# Fitting an antibody Fv to a mixed polar and hydrophobic site on a putative chaperone

This site on a putative chaperone posed a problem of mixed chemistry. Its helices exposed leucine, methionine, isoleucine and tyrosine, with charged side chains of both signs close by, so a binder had to cover greasy surface while giving nearby polar groups suitable partners.

Target sequence: MGVLQGLTAMYAITIYYDGTRNFQNIRPEYVEPVKKLAGEEYEDTTILNALNKKYITQQEFDETMAYKEAAAAQPQA

Starting Fv: VH: QVQLVQSGAEVKKPGASVKVSCKASGYDLAKLRLHWVRQAPGQGLEWMGYIKADAGMIKYNEKFRGKATMTSDTSASTAYMELSSLRSDDTAVYYCARLATSSGDEDYWGQGTTVTVSS VL: DIVMTQSPSTLSASVGDRVTITCKASQDIEEELAWYQQKPGKAPKLLISDASSLRSGVPSRFSGSGSGTEFTLTISSLQPDDFATYFCQQIATLSITFGQGTKLEIK

Structure prediction before any mutation:
């Protein structure tokens, strides 16, 4: 079963903005898609605030930022 | 302990506006994803939208876009929902709430504000 | 939007009965469903989250099950305090939707 796009977005919001979910209480197949979505779509300050509020761990922050850096490195055609 | 205390009942005529307040205590209102939910007499719950002030997020149910306006005064720990151009079918109890999103989370609901629209 | 459809709309039952309320989602929501109880003049109260996770302080006679598009709330032995309206709520998208409610009445 693939991941549901809407639920991925909902998990990202509840983890990074609300702190009402975490990466330990969602289904494992959503963990990397959620980090990827947050890295690609959220501002640096949003992700940093999630770390500072302890909604995500330092490791989860670093992994999210790696997705952001990868997205920023995408070549323009 | 989180508490949400809403303003009192309102009686309005069609065409008027009403502004319902929701005062939060025991939690920083700015960090709270605050939902508004209405319930017409004898009817089910209807989600109107949410505001999360620290993120600058406001989302409306499309049914209420242009009808409802949600705002927040974080210095007063008070959120507001204003309804414009009231009609008789806007008669309902209006709740502010923190809705649960994961196992173990507490939900918190205001006591509700009855808005009656009659000619 | 994800449409949540509850059945039945009204249920008459006696104390001691086993009752089941069904909620159907218009699309796959995995286990992202909550159940609420509401008594007249009161705000709703969360009973179950994640389809089956019973909230602390809720009597063990309440249970939830299901995944995907079909979910049930079961009360194994109905008590006088259980006569209320029950709502399901999906939490799988950014747009929250509720079922239309099931009124549980004393027979």
């Amino acid at each position: 079963m693939g991941v549901l796009q809407g639920l991925t977005a909902m998990y990202a919001i509840t983890i990074y903005y609300d702190g009402t979910r975490n990466f330990q209480n969602i289904r494992p197949e959503y963990v990397e898609p959620v980090k990827k979505l947050a890295g690609e779509e959220y501002e640096d300050t949003t992700i940093l605030n999630a770390l500072n509020k302890k909604y995500i761990t330092q490791q989860e922050f670093d992994e999210t930022m790696a997705y952001k850096e990868a997205a920023a490195a995408q070549p323009q055609a | 302990q989180v508490q949400l205390v809403q303003s009192g009942a309102e009686v309005k005529k069609p065409g008027a506006s009403v502004k319902v307040s929701c005062k939060a205590s025991g939690y920083d209102l700015a960090k709270l994803r605050l939902h508004w939910v209405r319930q017409a007499p004898g009817q089910g719950l209807e989600w109107m939208g949410y505001i999360k002030a620290d993120a600058g997020m406001i989302k409306y149910n499309e049914k209420f876009r242009g009808k409802a306006t949600m705002t927040s005064d974080t210095s007063a720990s008070t959120a507001y929902m204003e309804l414009s151009s009231l009609r008789s079918d806007d008669t309902a109890v209006y709740y502010c709430a923190r809705l649960a999103t994961s196992s173990g989370d507490e939900d918190y609901w205001g006591q509700g504000t009855t808005v009656t629209v009659s000619s | 939007d994800i449409v949540m459809t509850q059945s039945p709309s009204t249920l008459s039952a006696s104390v001691g009965d086993r009752v089941t309320i069904t909620c159907k989602a218009s699309q796959d929501i995995e286990e992202e469903l909550a159940w609420y109880q509401q008594k007249p003049g009161k705000a709703p109260k969360l009973l179950i989250s994640d389809a089956s996770s019973l909230r602390s302080g809720v009597p063990s006679r309440f249970s939830g099950s299901g995944s995907g598009t079909e979910f049930t709330l079961t009360i194994s032995s109905l008590q006088p305090d259980d006569f209320a309206t029950y709502f399901c709520q999906q939490i799988a998208t950014l747009s929250i939707t509720f079922g239309q409610g099931t009124k549980l009445e004393i027979k």

All structures and effects on binding here were computed rather than measured, with each verdict reflecting how a structure prediction model rated the interface.

Binder residues carry HC (heavy chain) or LC (light chain), and residues without a prefix belong to the target. Numbering is sequential along each chain, without an antibody scheme. Each trial mutated the best design so far, the incumbent, and was compared with it.

## Charged contacts at R27 and D18

Trial 1, LC E30M, ranked lower than the starting design. The glutamate had formed a salt bridge with R27 and a hydrogen bond to Y30 while resting against L4 and L7. Methionine could offer hydrophobic contact but no charge, so losing the polar interactions was the likely cost. The variant could not be placed reliably enough to check this.

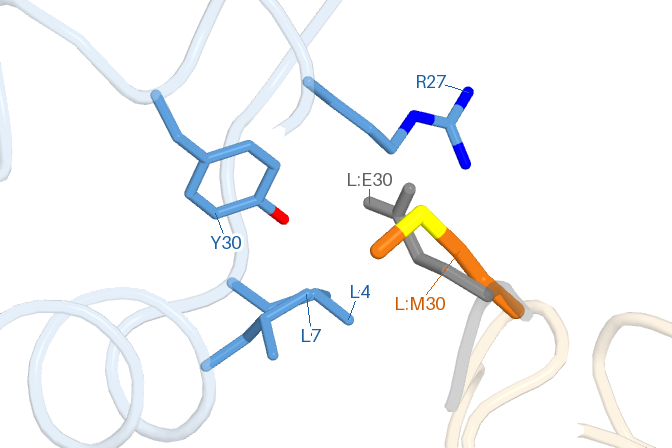
LC E30M beside L4, L7, R27 and Y30, with the old side chain gray, the new one orange and target residues blue. Each close-up shows one of several predicted models, with close polar atoms joined by dashes; only those that persist from model to model count as bonds in the text.

In trial 2, HC R33N ranked far lower. The arginine had made a salt bridge with D18, and the mutant had no dependable predicted pose. Asparagine is neutral and much shorter, so it presumably could neither reach that carboxylate nor balance its charge.

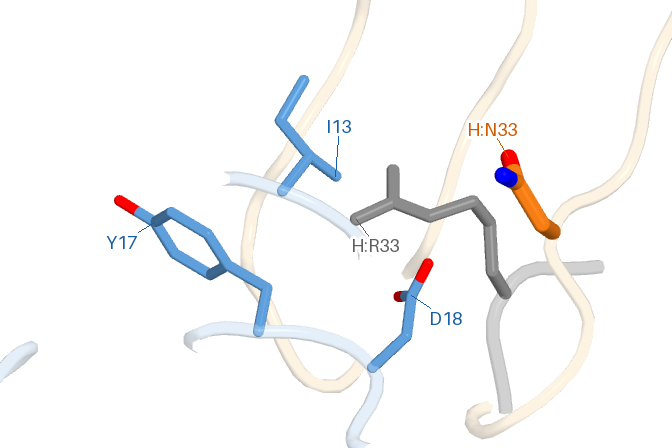
HC R33N with target residues I13, Y17 and D18.

## CDR-H3 at the T20 loop

HC S102N, in trial 3, ranked higher and became the incumbent. Like the serine, the asparagine hydrogen-bonded to the backbone of T20 and lay against R21. The visible difference came further along the loop, where HC D105 now touched T20. The longer amide may have kept the same bond while letting CDR-H3 settle differently.

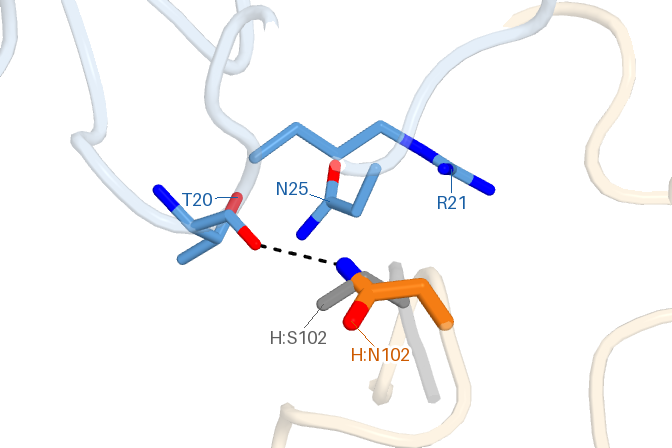
HC S102N next to T20, R21 and N25.

## The helical face from G6 to D18

Trial 4 introduced LC A92Y, which ranked far lower. In the incumbent, this CDR-L3 alanine only grazed G6, L7 and M10. Such light contact can look like room to grow, but a methyl group close to a helix may already fill the available space. No trustworthy pose emerged for the tyrosine, so crowding remained an inference.

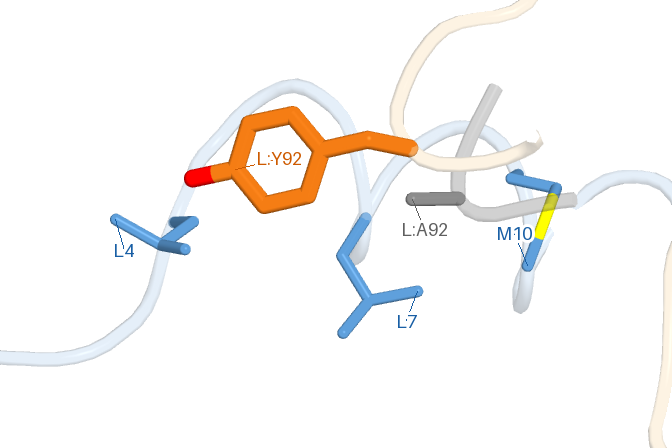
LC A92Y with L4, L7 and M10.

LC A92V ranked lower in trial 5. Valine sat against G6 and L7 more fully than alanine had, and LC T93 gained contact with G6, so the contacts alone did not explain the drop. Taken with the tyrosine result, it suggested a penalty that grew with side-chain size.

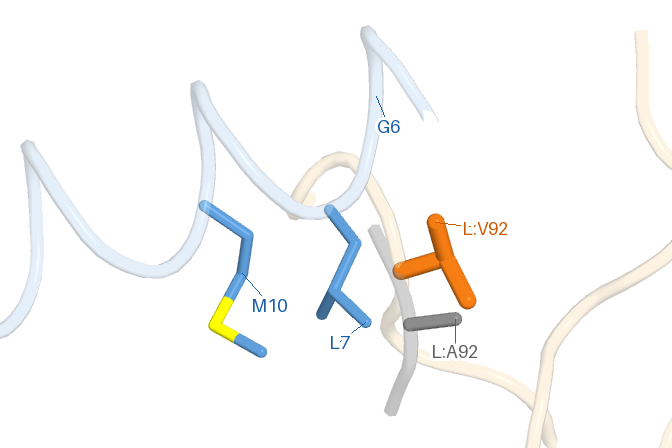
LC A92V facing G6, L7 and M10.

With HC R33V, trial 6 ranked far lower. Valine could not replace the salt bridge to D18, and the variant's placement was uncertain. A polar and a hydrophobic substitute had now fared similarly, which pointed to what both lacked: arginine's positive charge and reach.

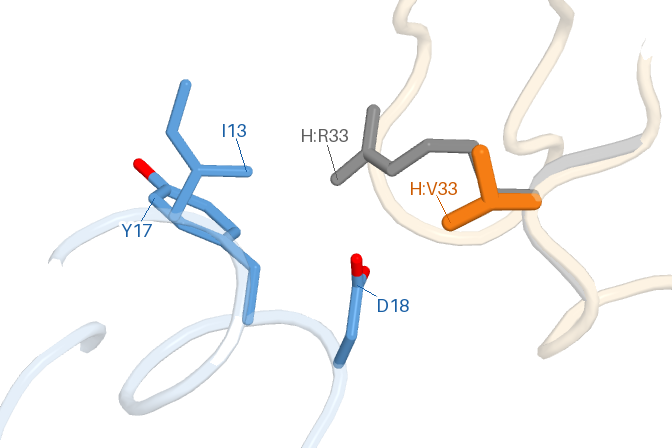
HC R33V laid onto the earlier design's pose, with I13, Y17 and D18.

## CDR-H3 along T20, R21 and N25

Trial 7, HC D105A, ranked far lower. The aspartate had leaned on T20, and the alanine variant gave no reliable pose. That modest contact hardly accounted for so large a fall. The carboxylate may also have shaped CDR-H3 or complemented the positive charge around R21.

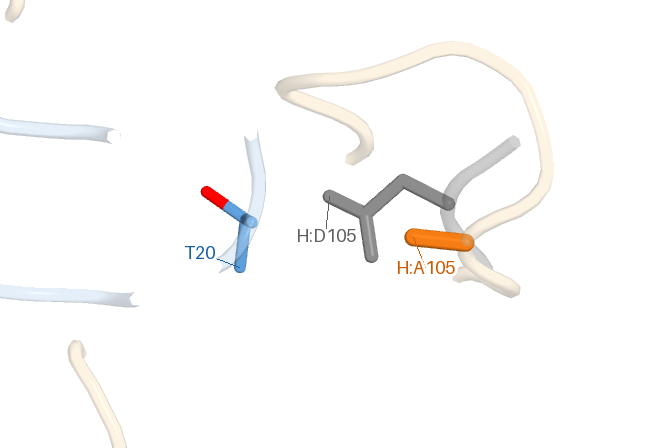
HC D105A beside T20.

In trial 8, HC G104D ranked higher and was carried forward alongside HC S102N. The glycine had made no consistent target contact, and the aspartate merely brushed N25, so direct contact explained little. Replacing glycine restricts backbone motion and might have steadied the loop. Extra negative charge might also have suited a target loop bearing R21 and R27.

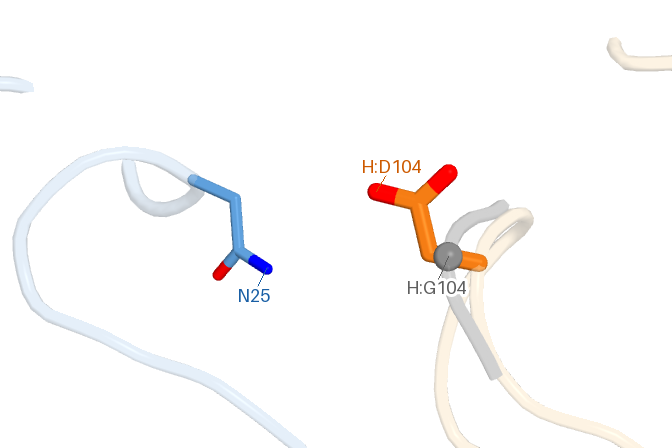
HC G104D near N25.

HC N102W ranked far lower in trial 9. Tryptophan lay against R21 and N25 but gave up asparagine's hydrogen bond to the T20 backbone. Contacts gained elsewhere, HC M57 with I13 and LC E32 with Y11, did not compensate. The bulky indole probably disturbed the fit between the two loops.

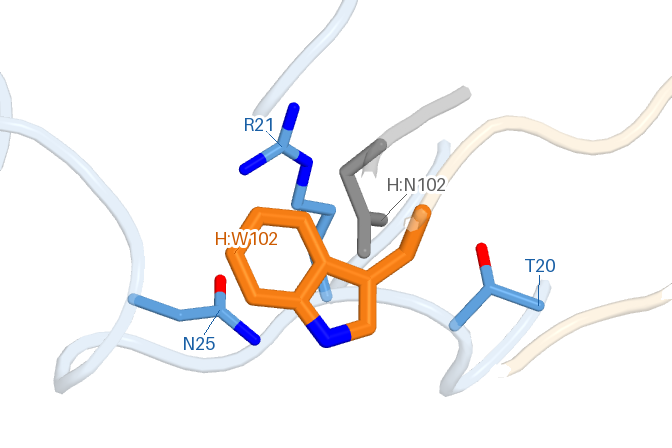
HC N102W with T20, R21 and N25.

Trial 10 was the reversion HC N102S, and it ranked about level with the incumbent, so asparagine stayed. Serine still touched R21, although this time it lacked the bond to T20. With HC D104 present, asparagine's earlier advantage was no longer evident, suggesting that its value depended on the rest of the loop.

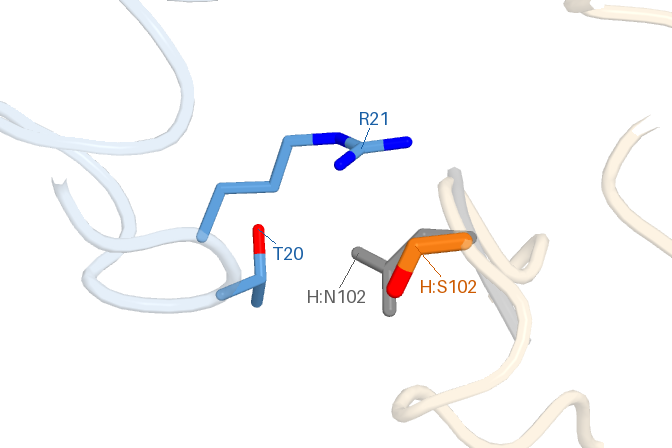
HC N102S beside T20 and R21.

## CDR-H1 and the K53 edge

Trial 11 reversed a charge with HC K31E and ranked higher, making it the new incumbent. The lysine had found no lasting partner on the target, whereas the glutamate formed a salt bridge with K53. The gain plausibly came from that pairing, perhaps helped by removing a positive charge from the neighbourhood of a target lysine.

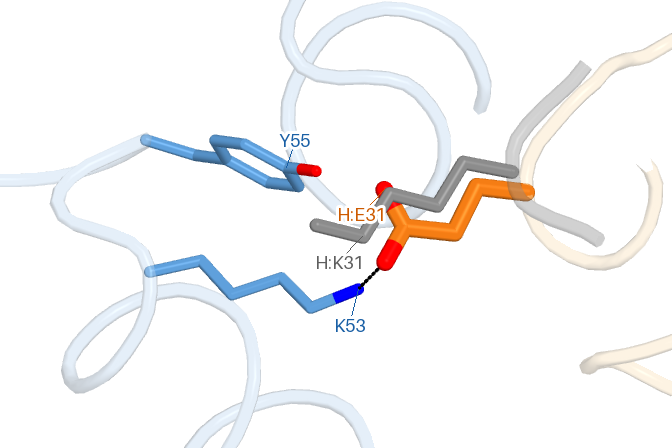
HC K31E with target residues K53 and Y55.

## CDR-L3 over M10 and I13

LC L94F left the ranking essentially unchanged in trial 12 and was not kept. Leucine had covered M10 and I13, and phenylalanine covered both while extending to T14. Either hydrophobic side chain seemed adequate for this patch, with no evident reward for the larger footprint.

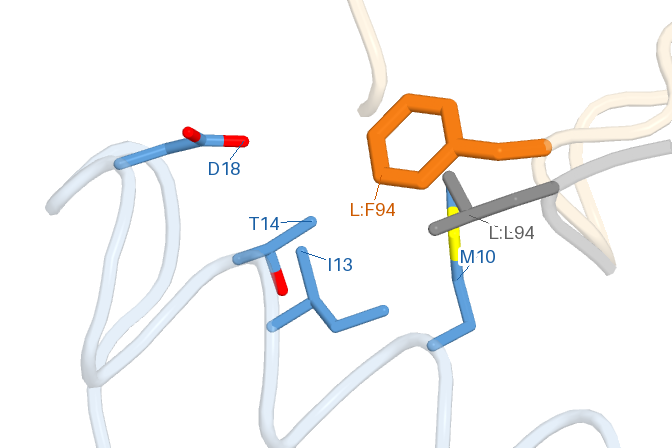
LC L94F with M10, I13, T14 and D18.

In trial 13, LC I91A also ranked about the same, and isoleucine was retained. Its contact with M10 dwindled to a light touch with alanine. That packing apparently contributed little, possibly because LC L94 also covered M10.

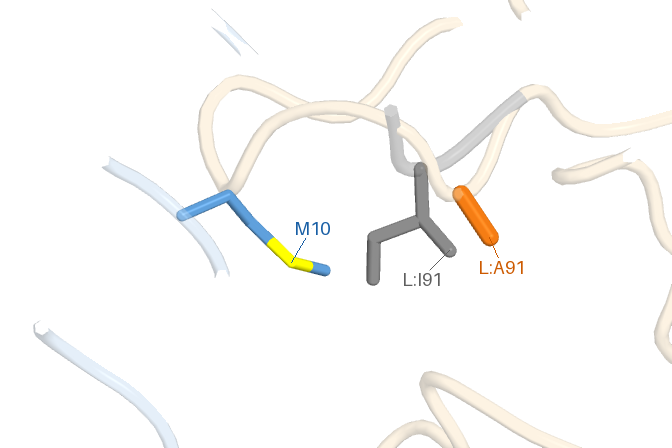
LC I91A next to M10.

## The T20 loop and the interface rim

HC N102T ranked lower in trial 14. Threonine kept the contact with R21 and lost the hydrogen bond to the T20 backbone. Serine had lost that bond without a penalty, so this could not be the whole explanation. Threonine's extra methyl group, branching close to the backbone, may have fitted the loop poorly.

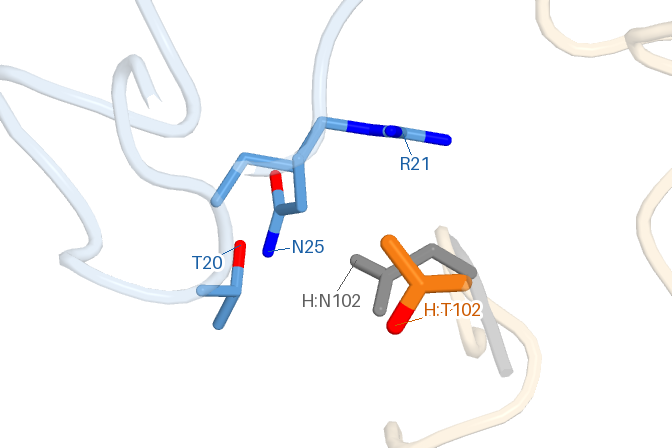
HC N102T among T20, R21 and N25.

Trial 15, LC R55Q, ranked on a par with the incumbent and was not adopted. Neither arginine nor glutamine engaged the target steadily from this CDR-L2 position. HC T101 lost its contact with T14, at no apparent cost. Removing a positive charge was evidently not enough in itself to raise the ranking.

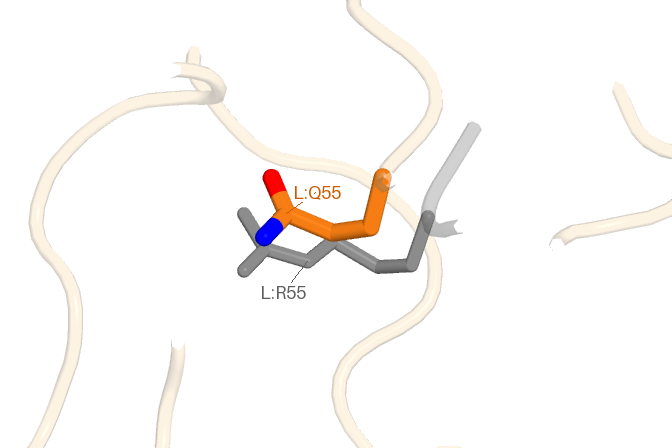
LC R55Q, with no target residue close enough to draw.

The ranking held about steady for HC G56N in trial 16, and the incumbent stayed. Both glycine and asparagine lacked a regular target contact at this CDR-H2 position, consistent with a side chain that had nothing to pair with.

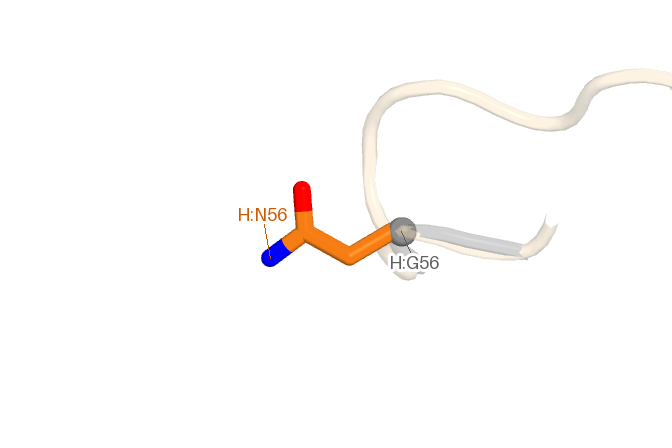
HC G56N, with no target residue within drawing range.

## Around Y30 and Y17

In trial 17, LC E30W ranked lower. Tryptophan rested only on R27, giving up the salt bridge, the hydrogen bond to Y30 and the packing against L4, L7 and Y30. Both a flexible and an aromatic hydrophobe had now fallen short here, suggesting that this spot favored a carboxylate despite the nearby leucines.

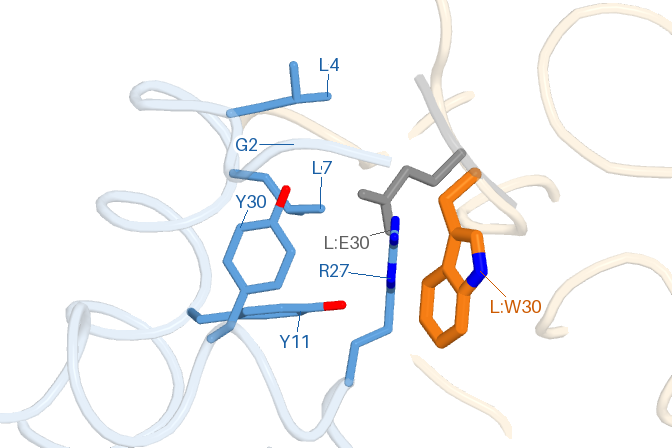
LC E30W with G2, L4, L7, Y11, R27 and Y30.

Trial 18, HC M57W, ranked lower. Methionine had lain against Y17, and tryptophan reached both Y17 and I13. However, HC A55 lost Y17 and HC T101 lost T14. The latter loss had been harmless in trial 15, so disturbed CDR-H2 packing around Y17 seemed the likelier cause.

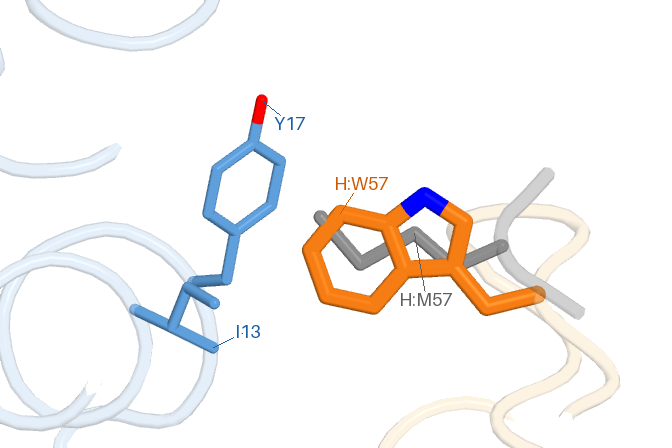
HC M57W beside I13 and Y17.

## The whole interface

The best design carried HC K31E/S102N/G104D with an unchanged light chain. It ranked far higher than the start, and its interface was predicted with moderate confidence.

Final Fv: VH: QVQLVQSGAEVKKPGASVKVSCKASGYDLAELRLHWVRQAPGQGLEWMGYIKADAGMIKYNEKFRGKATMTSDTSASTAYMELSSLRSDDTAVYYCARLATNSDDEDYWGQGTTVTVSS VL: DIVMTQSPSTLSASVGDRVTITCKASQDIEEELAWYQQKPGKAPKLLISDASSLRSGVPSRFSGSGSGTEFTLTISSLQPDDFATYFCQQIATLSITFGQGTKLEIK

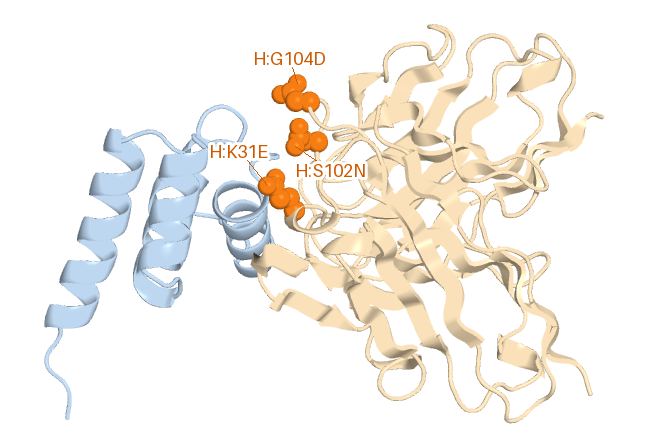
The final complex, with the target pale blue, the binder pale orange and side chains that differ from the start as orange spheres.

The predictions favored matched charges around a modest hydrophobic patch. The best-supported pairings were a long cation at HC 33 for D18, a carboxylate at LC 30 for R27 and Y30, and another at HC 31 for K53. HC K52 also paired with D18, and LC E32 and LC D50 with R21, although no trial tested them.

In CDR-H3, the predictions favored aspartate at HC 104 and HC 105, for reasons the contacts left unclear. At HC 102 they preferred asparagine, or serine once HC D104 was present, over threonine or tryptophan. On the helical face they favored a small alanine at LC 92, methionine over tryptophan at HC 57, and either leucine or phenylalanine at LC 94.

For predicted binding, the changes to avoid were neutralizing HC R33, HC D105 or LC E30, and adding bulk at LC 92, HC 57 or HC 102 beyond those preferred residues, even where the larger side chain touched more of the target.